# Substitutions in a minibinder against a DOMON-like protein

The target is a DOMON-like domain-containing protein from Erythrobacteraceae.

Target sequence: MIPHPAHPPRSIRSVLADLVRLSDGRAMARYRITGIDELVLPEFAGRGRQNDLWRTTCFELFLKGDGAAYREYNFAPSGRWAAYAFDSVREGMKSFDPIHIPEISVESGDMMATAVAFIAEGDLRGMSHAGLTAVIEESGGHMSYWALAHGGERPDFHDPACFALELGAAAPA

Starting binder sequence: MEYDVTVFLKSGKVVQIFIPASDDSVTVYTSDPSLPVEVSYEDGELRILVDDPDVEFIEIFNYDGEVIIVYPDGSREVRRR

In silico complex, binder last:
Amino acid sequence: MIPHPAHPPRSIRSVLADLVRLSDGRAMARYRITGIDELVLPEFAGRGRQNDLWRTTCFELFLKGDGAAYREYNFAPSGRWAAYAFDSVREGMKSFDPIHIPEISVESGDMMATAVAFIAEGDLRGMSHAGLTAVIEESGGHMSYWALAHGGERPDFHDPACFALELGAAAPA
Amino acid sequence: MEYDVTVFLKSGKVVQIFIPASDDSVTVYTSDPSLPVEVSYEDGELRILVDDPDVEFIEIFNYDGEVIIVYPDGSREVRRR
Repeated sequence: MIPHPAHPPRSIRSVLADLVRLSDGRAMARYRITGIDELVLPEFAGRGRQNDLWRTTCFELFLKGDGAAYREYNFAPSGRWAAYAFDSVREGMKSFDPIHIPEISVESGDMMATAVAFIAEGDLRGMSHAGLTAVIEESGGHMSYWALAHGGERPDFHDPACFALELGAAAPA
Repeated sequence: MEYDVTVFLKSGKVVQIFIPASDDSVTVYTSDPSLPVEVSYEDGELRILVDDPDVEFIEIFNYDGEVIIVYPDGSREVRRR
């Protein structure tokens, strides 16, 4: 991922992410952060749906098919998640129920942190592109915005330019 | 050094293993302790033993951003992300 140039990180060195289909009917979104001396990870708050998770460190997945419609998943280090469907860029937002409740885990040491979110592989059905993004908070409320690509002068993860991961018709694990 | 290790099983199961930096002997965090894993340092090199016939491959990520894929025959593949 790259940070949006309007919001440079302080200590964060890298944010790496991928999306892996598993042969057990799941998909795994992974996020790996290095340079974590000032990283803010929200405390565990129990599993559950919650809005406005992007106000602190939050990992995100966007899924898009051939049309203008897309979905957004938010995976918080707290174990909280959200799922939204849109008719077009930021239009017609509705909550939706994923096939499986997202399962989120986070591990952190002195040098790096990892976050993993599991969803049903069926949630990728009919999707052709994905956006992998992260909102990263550092000490003092410093925010940086990471995506595979950025499309404008301001961070906007809903910009179709951010949906830079092509999803194959068949992608075995 | 710290390591994020992912064990991919032929069944589709994934076992996540995080090895933090430590002043003591090797500390290992695992998502499934029923998978037998031995981790040690030998001559400054990290050694991981996973004695399970269902292992498809192991992915090792380190702080330098390299990803090393290790197959059951001991062959290796290096990728960058």

All structures and outcomes described here are computational predictions rather than laboratory measurements.

## Tyr63→Glu/Val67→Glu

The binder's loop residue Tyr63 rests against target Arg13, Thr34 and Met111, while Val67, on strand 7, makes no stable contact. Predicted binding is improved, and this variant becomes the incumbent, the best design so far and the basis for subsequent substitutions. Glu63 retains target Met111 and forms a backbone hydrogen bond with Arg13, while Glu67 takes over the salt bridge to target Arg32 from binder Asp4. Acidic side chains plausibly suit this basic patch.

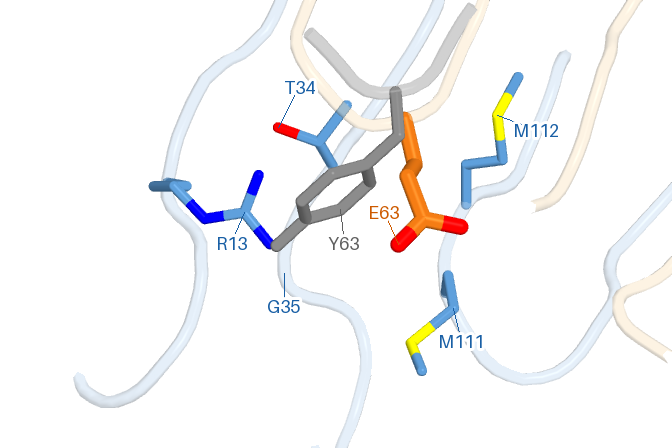
Tyr63→Glu near target Arg13, Thr34 and Met111, with the old side chain gray, the new one orange and target residues blue. Each close-up shows one of several predicted models, with close polar atoms joined by dashes; the text counts only contacts that most of the models share.

## Ser11→Asp/Glu59→Arg

Binder Ser11 grazes target Ser23 and Asp24 from a loop, and Glu59, on strand 6, forms a salt bridge with target Arg30. The modelled interface deteriorates sharply, leaving no reliable placement for the binder. Either substitution could introduce repulsion, since each brings like charges together.

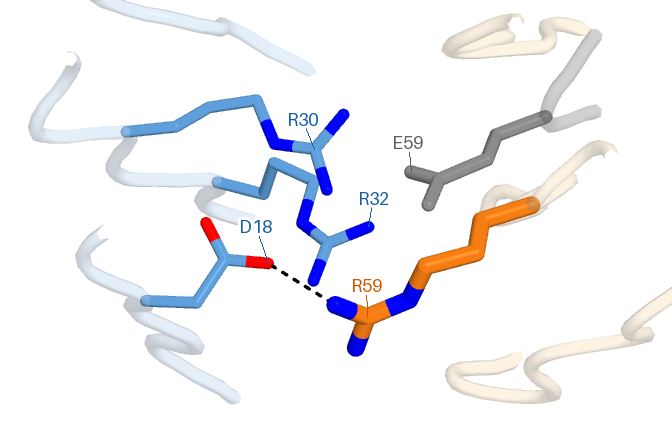
Glu59→Arg with target Asp18, Arg30 and Arg32.

## Arg81→His

The binder's terminal Arg81 lies against target Leu16. Histidine is expected to enhance affinity and is retained. It touches the same leucine, so the benefit may come from removing positive charge near the target's arginines.

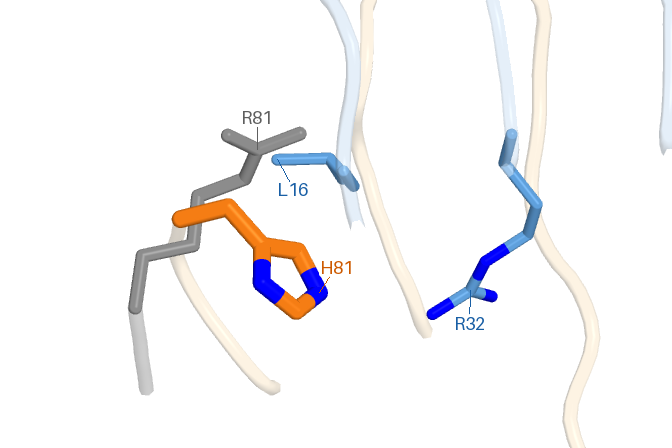
Arg81→His with target Leu16 and Arg32.

## Gly12→Thr/Phe18→Met/Glu63→Gln

On binder strand 2, Gly12 makes backbone hydrogen bonds with target Ser23 and Arg26, and Phe18 covers target Glu107, Ser108, Gly109 and Met112. Binder Glu63 touches target Met111. Predicted binding is greatly reduced. Thr12 hydrogen-bonds to target Asp24 instead, Met18 loses target Ser108 and Gly109, and Gln63 adds target Met112. Disrupted backbone bonding, the missing ring or the lost charge could each contribute.

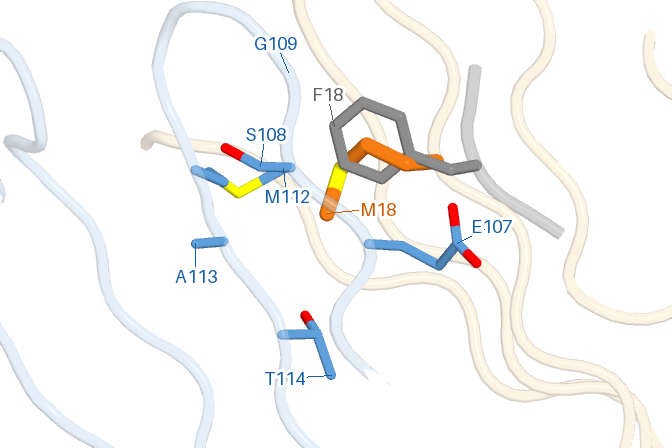
Phe18→Met with target Glu107, Ser108, Gly109 and Met112.

## His81→Ile

In the incumbent, His81 contacts target Leu16. Isoleucine is expected to hurt, so histidine stays. The new side chain also meets that leucine, and the contacts leave the difference unexplained.

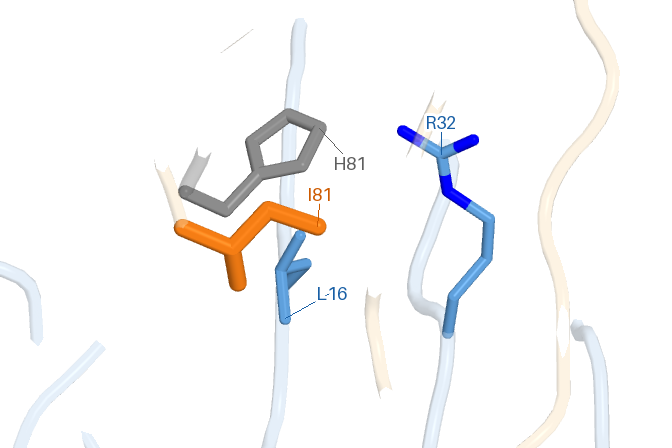
His81→Ile with target Leu16 and Arg32.

## Gly12→Trp/Phe61→Gln

Binder Gly12 has backbone hydrogen bonds with target Ser23 and Arg26, while Phe61, on strand 6, sits against target Leu16, Arg32, Thr34 and Met112. The pair is expected to reduce affinity severely. No dependable binding arrangement emerges, perhaps because tryptophan crowds the target's loop or glutamine sacrifices nonpolar packing.

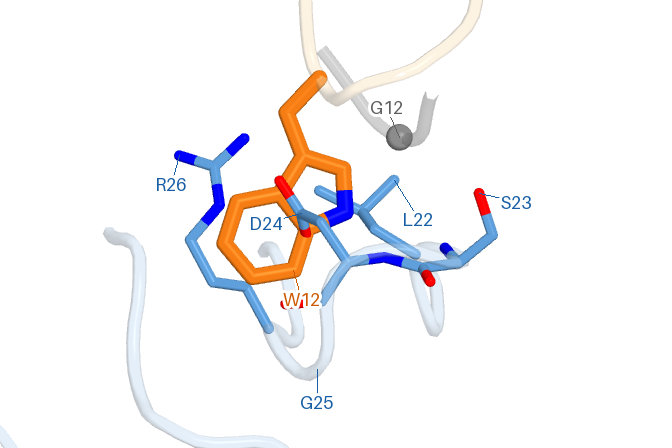
Gly12→Trp, superimposed on the incumbent's pose, with target Ser23, Asp24 and Arg26.

## Phe61→Glu

This variant replaces only the binder ring that contacts target Leu16, Arg32, Thr34 and Met112. The modelled interface deteriorates markedly. Glu61 keeps only target Arg32, forming a salt bridge as binder Glu67 loses its own. The substitution apparently surrenders packing merely to relocate a charge pair.

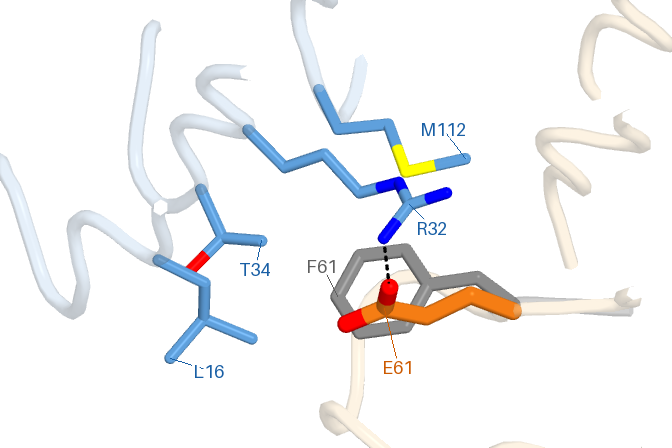
Phe61→Glu with target Leu16, Arg32, Thr34 and Met112.

## Glu2→Leu/Gly12→Thr/Phe18→Ile

Glu2, on binder strand 1, hydrogen-bonds to the target backbone at Asp110, Met111 and Met112. Binder Gly12 bonds to target Ser23 and Arg26, and Phe18 covers the target's Glu107 region. Predicted binding is reduced. The binder docks differently, with Leu2 occupying much of Phe18's former site, Ile18 meeting target Thr114 and Thr12 reaching target Ala170. Removing several anchors together may permit this shift.

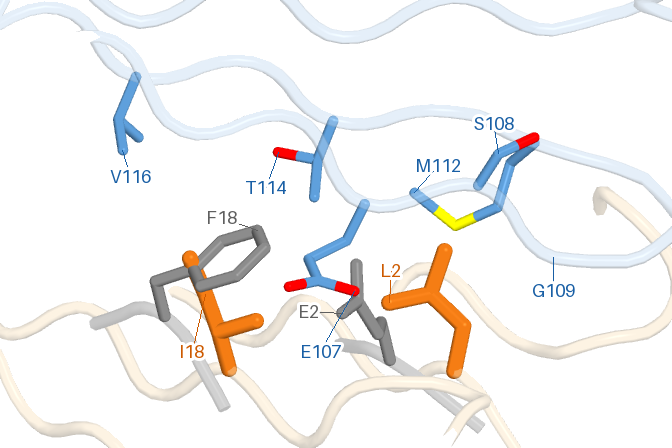
Glu2→Leu/Phe18→Ile near target Glu107, Met112 and Thr114, with the old binder superimposed on the new pose.

## Pro20→Asn

Pro20, on binder strand 2, has no persistent target partner. With asparagine, the modelled interface improves, giving a new incumbent. Asn20 only brushes target Asp110, but binder Tyr29 gains a hydrogen bond to target Glu107. Relieving proline's backbone constraint may let the sheet settle more favorably.

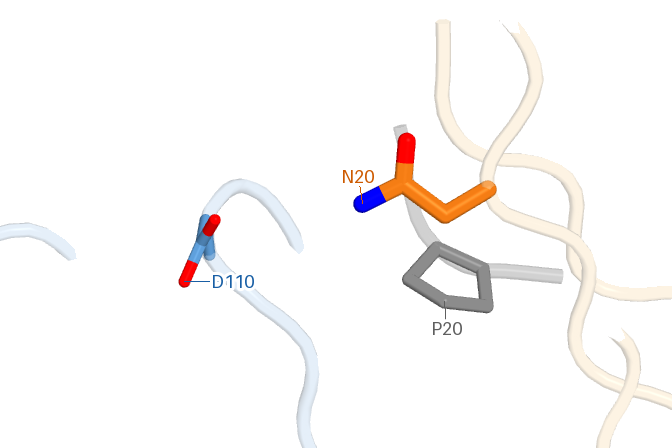
Pro20→Asn with target Asp110.

## Phe61→Val

Binder Phe61 still spans target Leu16, Arg32, Thr34 and Met112. Valine is expected to hurt substantially. It reaches only Arg32 and Met112 on the target, and the lost packing seems to outweigh a new salt bridge between binder Asp64 and target Arg13.

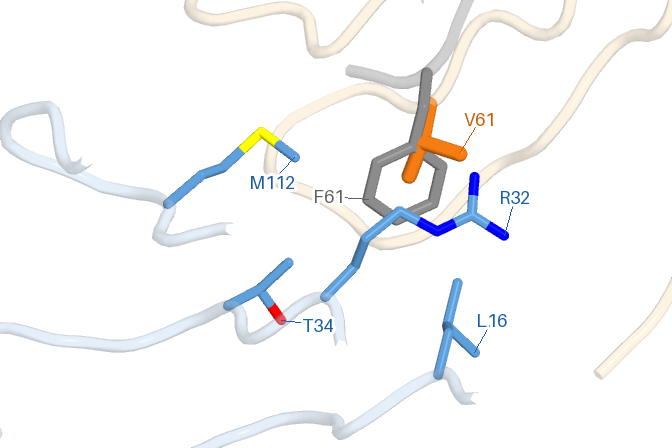
Phe61→Val with target Leu16, Arg32, Thr34 and Met112.

## Asp4→Leu/Gln16→Phe/Phe61→Val

Asp4, on binder strand 1, hydrogen-bonds to target Thr114; Gln16, on strand 2, touches target Val116; and Phe61 covers the patch around target Leu16 and Arg32. Together the substitutions are expected to enhance affinity, and all are carried forward. Leu4 lies against target Arg32, Met112 and Thr114, Phe16 meets target Glu107, Thr114 and Val116, and Val61 makes only glancing contacts. Because valine alone is unfavorable, added hydrophobic packing from Leu4, Phe16 or both probably compensates.

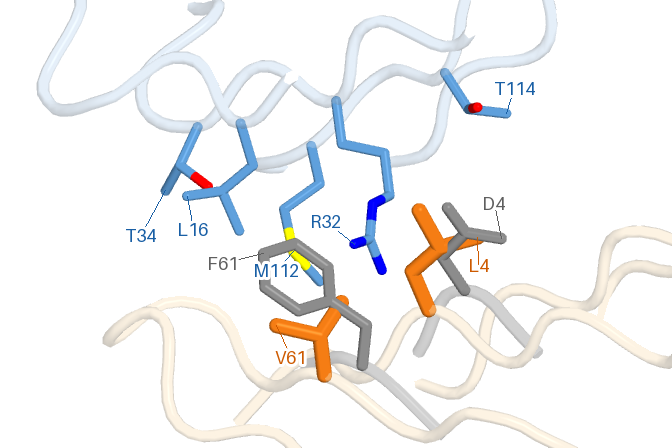
Asp4→Leu/Phe61→Val with target Leu16, Arg32, Met112 and Thr114.

## Phe8→Trp/Phe18→His/Asp64→Thr

Phe8, on binder strand 1, contacts target Val20, Leu22 and Met28. Binder Phe18 lies across the target segment from Glu107 to Thr114, and loop residue Asp64 skims target Arg13. Predicted binding is reduced. Trp8 loses target Leu22, His18 loses target Gly109, Ala113 and Thr114, and Thr64 remains peripheral. Binder Val14 also leaves target Leu22 and Met28, suggesting a poorer hydrophobic fit.

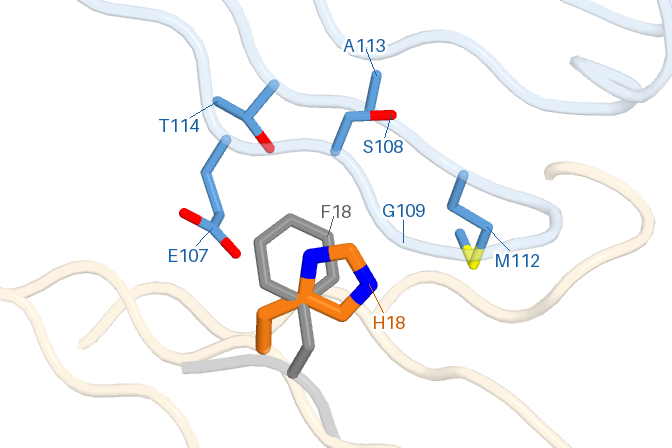
Phe18→His with target Glu107, Gly109, Met112 and Ala113.

## Tyr29→Arg

On binder strand 3, Tyr29 both leans on and hydrogen-bonds to target Glu107. The modelled interface deteriorates with arginine. Arg29 forms a salt bridge with that glutamate and bonds to the backbone of target Ser108, but binder Phe18 and Ser31 lose packing. Charge pairing apparently cannot replace the ring's fit.

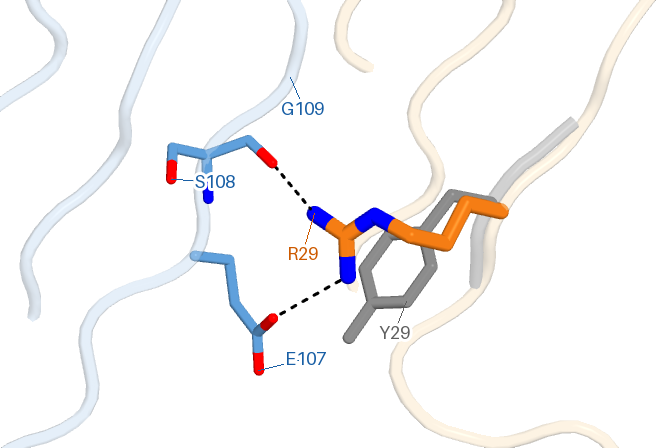
Tyr29→Arg with target Glu107, Ser108 and Gly109.

## Phe16→Asn/Asn20→Asp/Glu67→Ile

Binder Phe16 covers target Glu107, Thr114 and Val116, while Asn20 brushes target Asp110 and Glu67 pairs with target Arg32. This combination is expected to reduce affinity greatly. Asn16 trades packing for a hydrogen bond to target Glu107, Asp20 faces the like-charged target Asp110, and Ile67 exchanges the salt bridge for contact with target Leu16. Any of these could be costly.

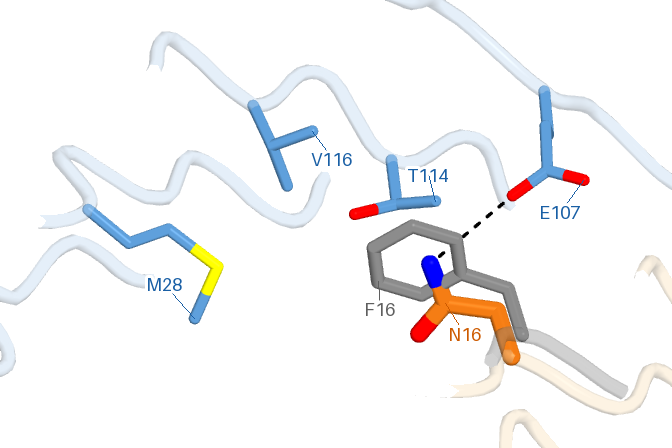
Phe16→Asn with target Glu107, Thr114 and Val116.

## Leu4→Ser/Phe16→Gln/Glu63→Pro

Binder Leu4 and Phe16 cover the target surface around Met112, Thr114 and Val116, and binder Glu63 adjoins target Met111. Predicted binding is sharply reduced, and the binder cannot be positioned with confidence. Lost hydrophobic surface is a plausible cause, as is loop distortion by proline.

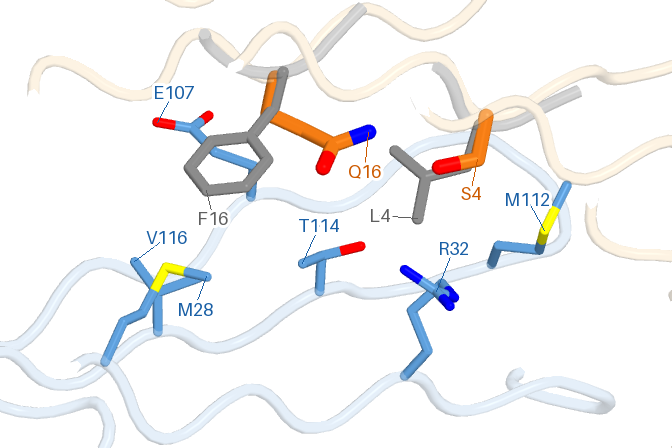
Leu4→Ser/Phe16→Gln with target Arg32, Met112, Thr114 and Val116.

## Glu2→Arg/Glu42→Arg/Phe57→Arg

Binder Glu2 bonds to the target's loop backbone but sits near the negative charge of target Asp110. Glu42 and Phe57, on binder strands 4 and 6, lack stable contacts. The substitutions are expected to help and enter the incumbent. Arg2 exchanges the backbone bonds for a salt bridge with target Asp110, Arg42 stays out of contact, and Arg57 grazes target Val20. Binder Asn20 now hydrogen-bonds to target Asp110, and Glu63 pairs with target Arg13. Charge reversal at position 2 is a likely contributor, although no variant isolates it.

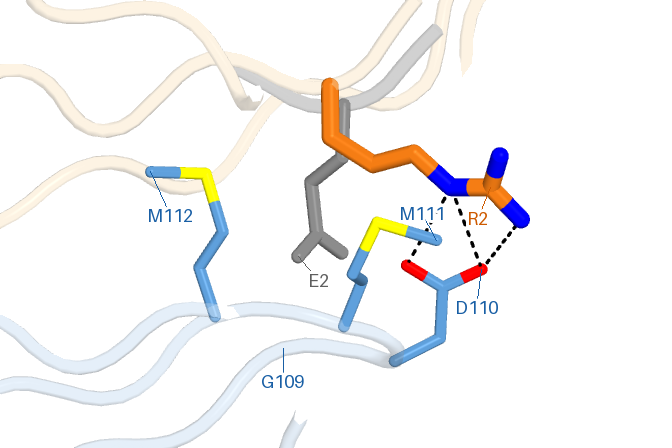
Glu2→Arg with target Asp110, Met111 and Met112.

## Glu56→Thr

Glu56, on binder strand 6, makes only marginal contact with target Ser23. Threonine is expected to reduce affinity severely. No reliable pose is found, a result that so faint a contact does not explain.

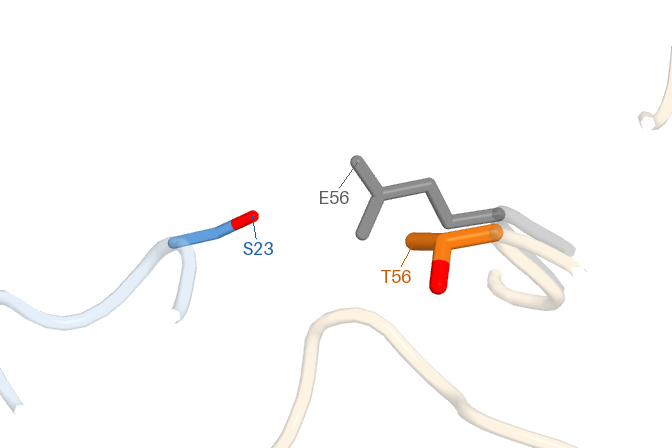
Glu56→Thr, superimposed on the incumbent's pose, with target Ser23.

## The resulting design

The best design is the Glu2→Arg/Glu42→Arg/Phe57→Arg variant, which also inherits Asp4→Leu/Gln16→Phe/Pro20→Asn/Phe61→Val/Tyr63→Glu/Val67→Glu/Arg81→His. Its interface is modelled with confidence, and predicted binding is greatly improved over the start.

Final binder sequence: MRYLVTVFLKSGKVVFIFINASDDSVTVYTSDPSLPVEVSYRDGELRILVDDPDVERIEIVNEDGEEIIVYPDGSREVRRH

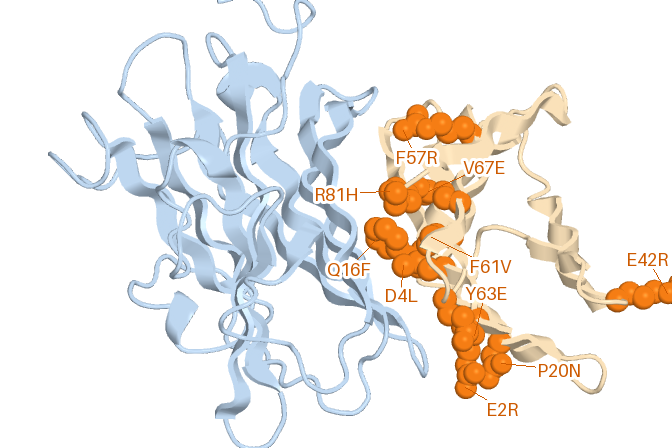
The final complex, with the target pale blue, the binder pale orange and side chains that differ from the start as orange spheres.

The predictions favor a hydrophobic face on binder strands 1 and 2. Phe8 and Val14 cover target Leu22 and Met28, while binder Leu4, Phe16 and Phe18 cover the region around target Met112, Thr114 and Val116. Complementary charges surround this face: arginine at binder position 2 for target Asp110, and glutamates at 59, 63 and 67 for target Arg30, Arg13 and Arg32, respectively. These preferences, like that for glycine at binder position 12, rest on modelled contacts and combined substitutions. Single substitutions directly support binder Asn20, Tyr29, Glu56 and His81.

The predictions disfavor making the hydrophobic face polar, adding like charges beside target Arg30 or Asp110, and gaining a salt bridge at the expense of aromatic packing. Binder position 61 appears to need its large ring unless other hydrophobic residues make up the lost packing.